Ranking antibody variants against a ribonuclease P protein

The target is the ribonuclease P protein component from Cytophagales, or possibly one domain of it: MSQTFKKYERLCHKKVIESLFDRGNPLNKSFAVYPIRVIYQKTEKEQLAPKVLFSVSKRSFKKAVDRNLLKRRLREAYRLHKSLVSNPQLNIVFLYTPRVETSYQEIEKAMVSILQRIQ

The starting binder is an antibody Fv: VH: QVQLQQSGPRLVRPSQTLSLTCAISGDSVSSTYIEWSWIRQSPSRGLEWLGRTIYLSEWKNYYAVSVKSRITVNPDTSRNQFTLQLNSVTPEDTALYYCARNGDDRPNVQYFEYWGQGTLVTVSS VL: QSALTQPASVSGSPGQSITISCTGTSSNDIEYKEVSWYQQHPDKAPKVLLYDVSQRASGVSSRFSGSKSGNTASLTISGLQAEDQADYHCSSETDSVEDVFGGGTKLTVL

This is the structural model for those sequences.
């Protein structure tokens, strides 16, 4: 499986993103493996691979350079390990939850654990 | 920096409507993904979540089953506040009422980080 | 009856470790749910200590730790201090995504 991260893997649709951030939505599943919380839902829309979003709170990190660094670490960890997810019919958000920076190694370890668990 | 300031009457008669206001500074009530909740505390029932409002391109409200038929939570963007209305109160609604906001990011990190100062409401004739 | 079960009181001496339990009920099972913990001093609003079972909120001492085994979450306070004397509440959500709280535990530091 390719380890690239393609545009069709990006979760971009506003209403879908909002539905994932609505914890009252019964279709959502969520759990945390520090420093990541994952939120995901099954979709009936045919898609080639899971659609994913990487989120870092603007309230936790005021500088865009800090948020972009953490988003890149999340994306890189996902890109390298995404073959662990076999179901393409998922919309997924990966949330960085701490208010302090953590290492790529911590992020990668959590990502692998998360990807092994979501189906 | 986020502060929640409560106001409202402290004595309400049975069968009337309890109304409380939570004024927000350091944030906007219409911030997307932010949950604004009412929680009460009494000796007999402890802490009890009553309901929340959230803006996701439109306002969505979620209420505890125990009060769902009597409660309304209303955001007010022009005054940057949100209100609790609880209809048909009885002495069992006597409690210390708090407004609260979830943590910084999103509704899926379920903890209440910011709390108002509390308003003790007594329901008595 | 509270949605989550906590002991009404626990006590300990300065320097000791104590644990406060929070157990789901048949209607409010927490085995696969996240749990948060709050400290409440008299006449004060609750203050979050832990979220997602074990994650410390900003500014919370490492003396506070959390765990969950099956349907029971635990808050552990190590190196007990006089200032830890307070009420402690656990919280989770129902399957219908209502927020629920335990009945509260009064911690006395002797």

The site has a mixed character. Target Glu18 and Asp22 form an acidic patch beside Phe21, met by VH Tyr33, CDR-H2 and nearby framework. Target Arg23 forms salt bridges with VH Glu35, VL Glu93 and VL Asp99. VL Glu34 pairs with target Arg37 on a strand, and CDR-H3 reaches the basic target loop containing Ser57, Lys58 and Arg59.

Binder residues are marked VH or VL and numbered sequentially along each chain. All structures and outcomes here come from a predictive model, and none has been measured. Each design is compared with the incumbent, the best one so far.

1. VH Asn108 to Gly removes a CDR-H3 side chain that rests against target Arg23 and Ile39. Predicted binding is about the same, and the starting design remains the incumbent. The glycine backbone hydrogen-bonds to target Arg37, while VH Arg106 reaches target Thr97 but also nears the like charge of target Arg99. These gains and losses may cancel.

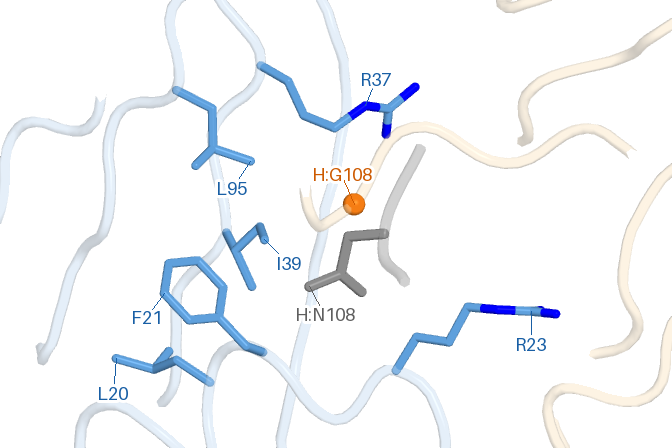
VH Asn108 to Gly, with the old side chain in gray, the new residue in orange, and target residues including Arg23, Arg37 and Ile39 in blue. These views use one predicted model apiece and draw its polar contacts as dashes; the text goes by what most predictions agree on, which may be fewer bonds.

2. VH Glu113 to Asp shortens a CDR-H3 acid that has no consistent target contact. The calculation is essentially indifferent, so the incumbent stays. The aspartate forms a salt bridge with target Arg59, and VH Asp105 hydrogen-bonds to the backbone of target Lys58 and Arg59. Such polar contacts may only repay the cost of displacing water.

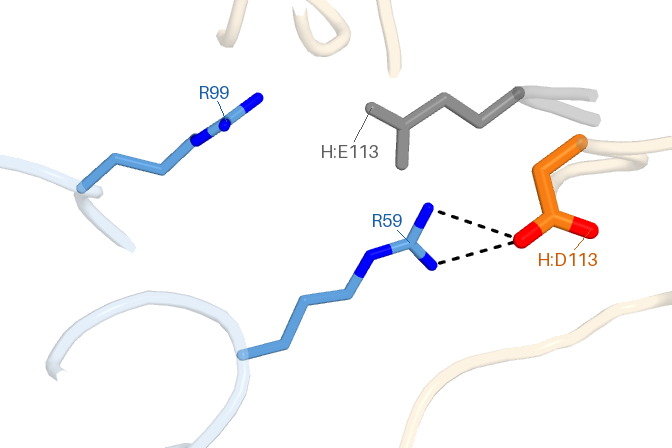
VH Glu113 to Asp, with target Arg59 and Arg99.

3. VL Asp99 to Trp replaces a CDR-L3 salt bridge partner of target Arg23. The predicted effect is neutral, and the mutation is not kept. The indole lies against the same arginine, suggesting that an aromatic face can stand in for a charge pair here.

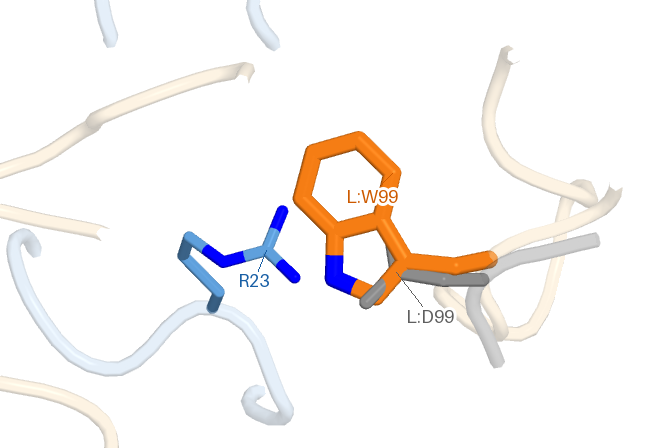
VL Asp99 to Trp, beside target Arg23.

4. VH Asn102 to Phe alters a CDR-H3 position with no stable hold on the target. The mutation is predicted to boost binding and enters the incumbent. The ring meets target Arg23, while VH Asn108 leaves target Ile39, hydrogen-bonds to target Ser55 and touches Ser57. Aromatic rings suit arginine's flat, charged end, and the adjusted loop may also contribute.

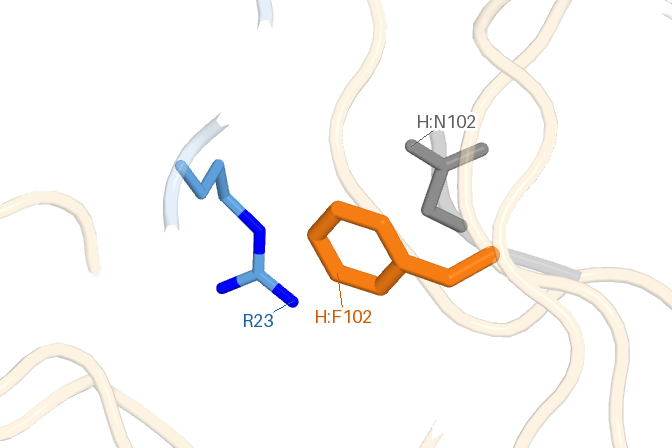
VH Asn102 to Phe, beside target Arg23.

5. VH Val109 to Tyr enlarges a CDR-H3 residue that lacks a regular target partner. The calculation favors this design, which becomes the incumbent. The tyrosine nestles among target Ser57, Ser60, Thr97 and Arg99, hydrogen-bonding to Ser60 and the Pro98 backbone. Hydrogen bonds also appear from the VH Asn108 backbone to target Arg37 and from VL Gln55 to target Thr97. Tyrosine probably spans a gap between target loops that valine cannot fill.

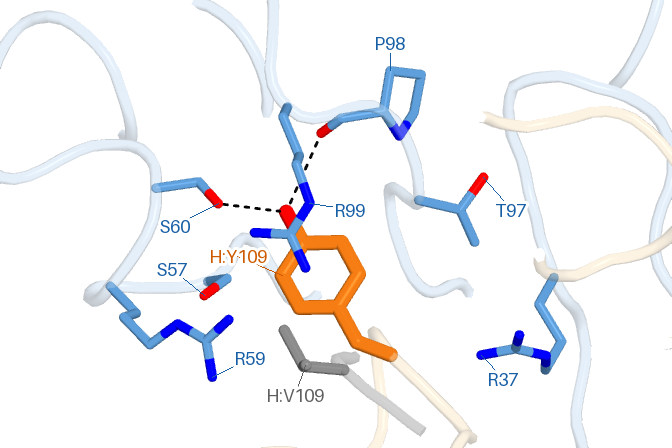
VH Val109 to Tyr, among target Ser57, Ser60, Thr97, Pro98 and Arg99.

6. VH Pro107 to Glu exchanges a CDR-H3 ring that sits against target Phe21 for a flexible acid. By the model, this design is less likely to bind, and it is dropped. The glutamate hydrogen-bonds to target Ser57 and the Lys58 backbone, but VH Asn108 loses its bonds to target Arg37 and Ser55. Proline may both cover the phenylalanine and hold the loop in shape.

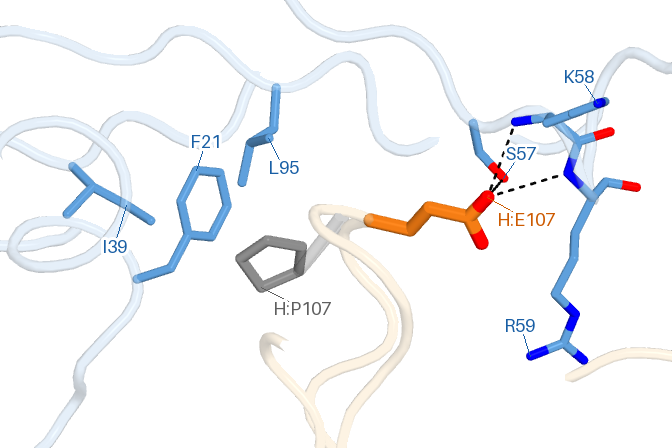
VH Pro107 to Glu, with target Phe21, Ser57, Lys58 and Arg59.

7. VH Asp105 to Arg reverses a CDR-H3 charge that only grazes target Ser57, Lys58 and Arg59. The predicted effect is negative, so aspartate stays. The arginine finds no lasting partner, although VL Glu34 gains a salt bridge with target Arg37. A positive charge is probably unwelcome near this basic loop.

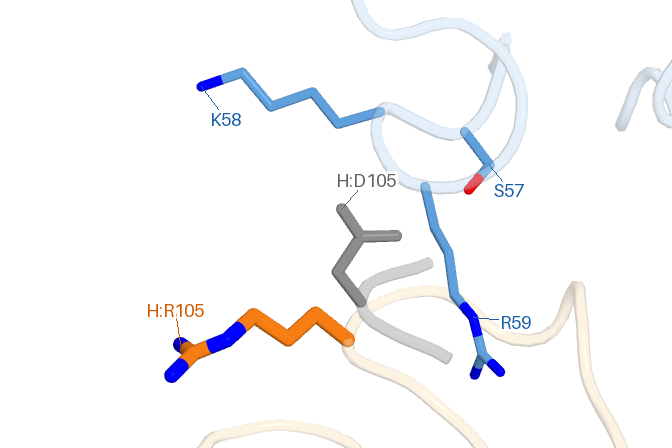
VH Asp105 to Arg, near target Ser57, Lys58 and Arg59.

8. VH Arg106 to Tyr changes a CDR-H3 residue lying against target Phe21. The calculation strongly disfavors it, and the incumbent holds. Tyrosine still touches that phenylalanine, and contacts appear elsewhere with target Arg59 and Arg117, but VH Asn108 loses its hydrogen bonds to target Arg37 and Ser55. The broad ring may push the loop out of position.

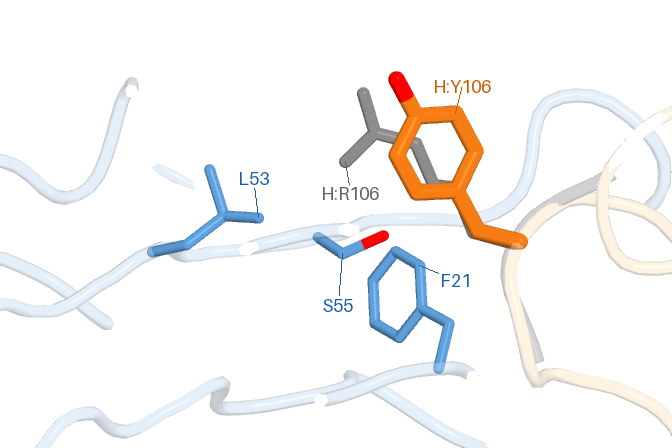
VH Arg106 to Tyr, with target Phe21, Leu53 and Ser55.

9. VL Tyr51 to Leu replaces a framework residue that hydrogen-bonds to the backbone of target Thr97. Predicted binding hardly moves, leaving the incumbent in place. Leucine touches target Arg99, and VL Tyr32 takes over from VL Glu34 in bonding to the target Ala32 backbone, while VL Asp52 loses its salt bridge with target Arg37. The light chain seems to have an alternative fit of similar value.

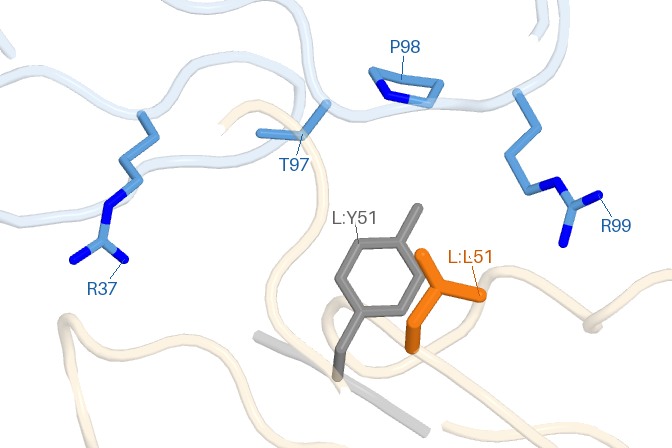
VL Tyr51 to Leu, with target Arg37, Thr97 and Arg99.

10. VH Leu56 to Arg puts a charge where CDR-H2 contacts target Glu18 and Asp22. The model finds little difference, and leucine is retained. The arginine lies along target Glu18 and Phe21 and hydrogen-bonds to the Phe21 backbone, as neighboring contacts reshuffle. It forms no salt bridge, which may explain why a complementary charge adds nothing.

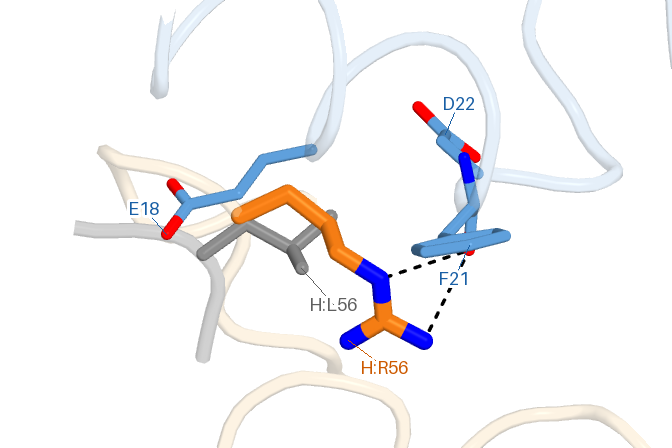
VH Leu56 to Arg, with target Glu18, Phe21 and Asp22.

11. VH Tyr111 to Trp swaps aromatics at a CDR-H3 position hydrogen-bonded to target Arg99. This is predicted to diminish binding sharply and is discarded. Tryptophan merely brushes that arginine, VH Tyr109 loses its bond to target Pro98, and VL Gln55 no longer rests against target Thr97. The larger ring lacks the hydroxyl and probably disturbs its neighbors.

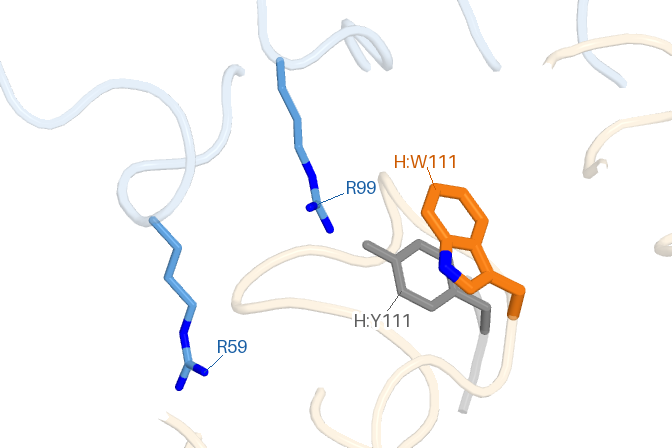
VH Tyr111 to Trp, with target Arg59 and Arg99.

12. VH Glu35 to Ala removes a CDR-H1 acid paired with target Arg23. The design is much less likely to bind, by the model, so glutamate stays. Alanine makes no sustained target contact. The lost salt bridge is the likely cause, perhaps especially because the positive VH Arg52 also lies near that target arginine.

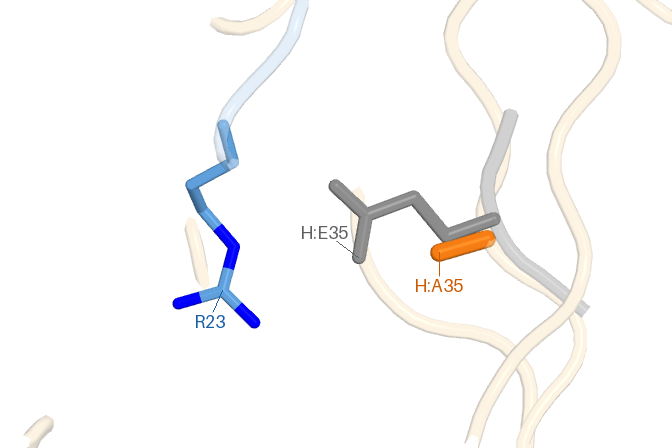
VH Glu35 to Ala, beside target Arg23.

13. VL Glu93 to Tyr removes a CDR-L3 acid that also pairs with target Arg23. The predicted effect is positive, and this design becomes the incumbent. The tyrosine has no persistent target contact, and VH Asn108 stops touching target Ser57. The contacts do not explain the gain, but the acids around this arginine are evidently not equivalent in the model.

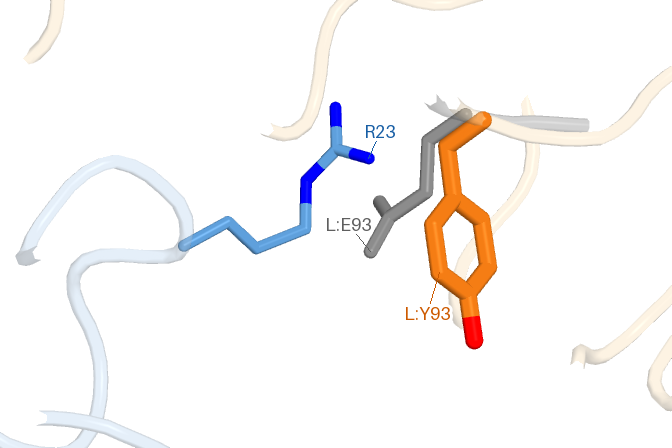
VL Glu93 to Tyr, beside target Arg23.

14. VH Asp105 to Arg is now made in the incumbent carrying VL Tyr93, where the aspartate just skims target Lys58. The calculation disfavors it, and it is set aside. Arginine again settles on no partner, and this time VH Asn108 loses its bonds to target Arg37 and Ser55. Charge repulsion would account for the result in both backgrounds.

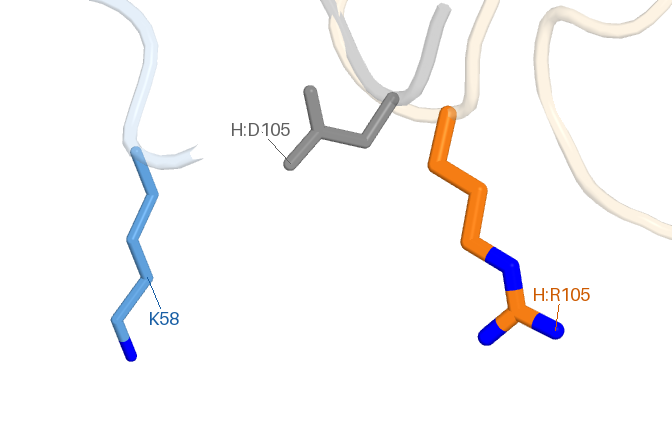
VH Asp105 to Arg, near target Lys58.

15. VH Tyr109 to Val restores the starting residue where the ring contacts target Ser57, Ser60, Thr97, Pro98 and Arg99. The predicted effect is strongly negative, so tyrosine remains. Valine scarcely reaches target Ser60 and Arg99. VH Asp104 also loses its salt bridge with target Arg59, and VH Asn108 its bond to target Arg37, suggesting that the tyrosine steadies contacts beyond its own.

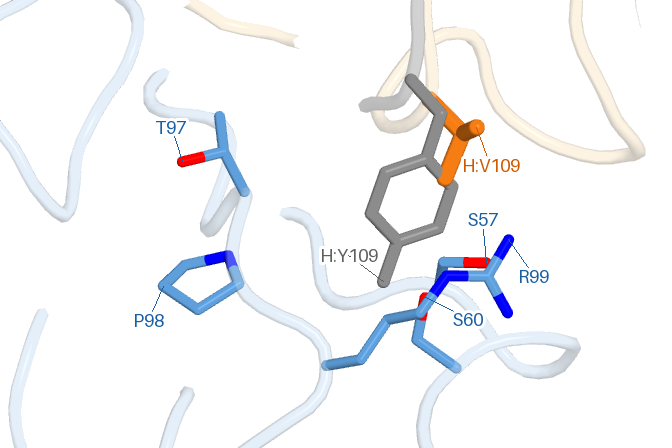
VH Tyr109 to Val, among target Ser57, Ser60, Thr97, Pro98 and Arg99.

16. VH Asp104 to Tyr replaces a CDR-H3 acid that forms a salt bridge with target Arg59. It is predicted to diminish binding greatly and is not adopted. The ring leans on that arginine, and the VH Asn108 backbone loses its bond to target Arg37. Here, aromatic contact appears to be a poor substitute for an opposite charge.

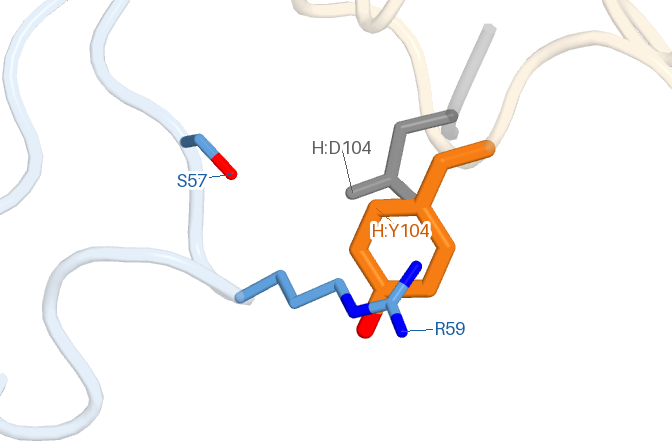
VH Asp104 to Tyr, with target Ser57 and Arg59.

17. VH Ser57 to Val changes a CDR-H2 residue that hydrogen-bonds to target Glu18. By the model, binding becomes less likely, and the incumbent stands. Valine touches target Lys15 and bonds to Glu18 through its own backbone, while VH Arg106 loses a hydrogen bond to target Ser55. A small hydroxyl group probably suits the carboxylate better than a branched hydrocarbon does.

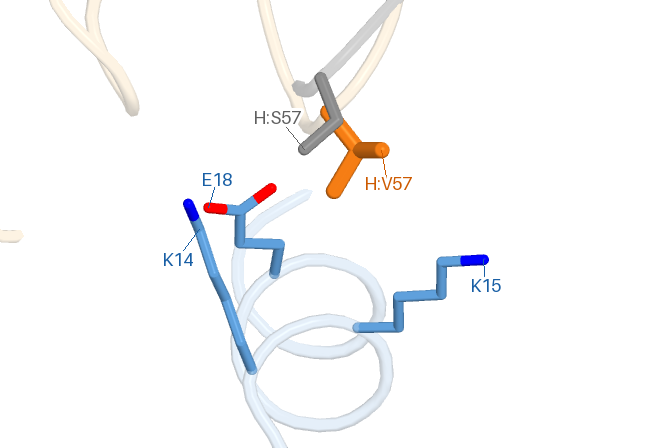
VH Ser57 to Val, with target Lys14, Lys15 and Glu18.

The best design overall carries VH Asn102 to Phe, VH Val109 to Tyr and VL Glu93 to Tyr. The calculation ranks it far above the start and models its interface with confidence.

Its sequence is: VH: QVQLQQSGPRLVRPSQTLSLTCAISGDSVSSTYIEWSWIRQSPSRGLEWLGRTIYLSEWKNYYAVSVKSRITVNPDTSRNQFTLQLNSVTPEDTALYYCARFGDDRPNYQYFEYWGQGTLVTVSS VL: QSALTQPASVSGSPGQSITISCTGTSSNDIEYKEVSWYQQHPDKAPKVLLYDVSQRASGVSSRFSGSKSGNTASLTISGLQAEDQADYHCSSYTDSVEDVFGGGTKLTVL

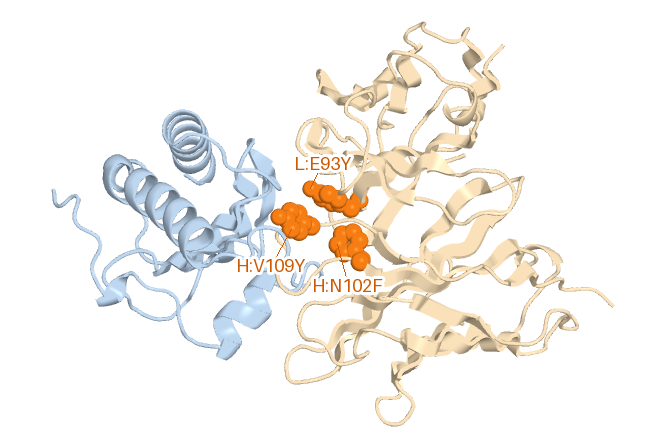
The whole final complex, with the target in pale blue, the binder in pale orange and the side chains that differ from the start as orange spheres.

The predictions favor a binder whose CDR-H3 carries much of the interface. Tyrosine at VH 109 links the target loops around Ser60 and Thr97, and an acid at VH 104 pairs with target Arg59. VH Arg106 and Pro107 cover target Phe21. Tyrosine is preferred to tryptophan at VH 111, although its bond to target Arg99 is not among the final contacts. Several disfavored designs lose hydrogen bonds from VH Asn108, which may signal a displaced loop, though glycine is tolerated there in the starting background.

Around target Arg23, the model wants an acid at VH 35 and an aromatic ring at VH 102. It accepts aspartate or tryptophan at VL 99 in the starting background, and prefers tyrosine to glutamate at VL 93. Beside target Glu18, it favors a small polar residue at VH 57.

The predictions argue against a positive charge at VH 105, removing the acids at VH 35 and 104, and trading VH Pro107 for a flexible acid. Added aromatic bulk is favored at VH 102 and 109, where it creates contacts, and disfavored at VH 104, 106 and 111, where it replaces side chains already engaged with the target.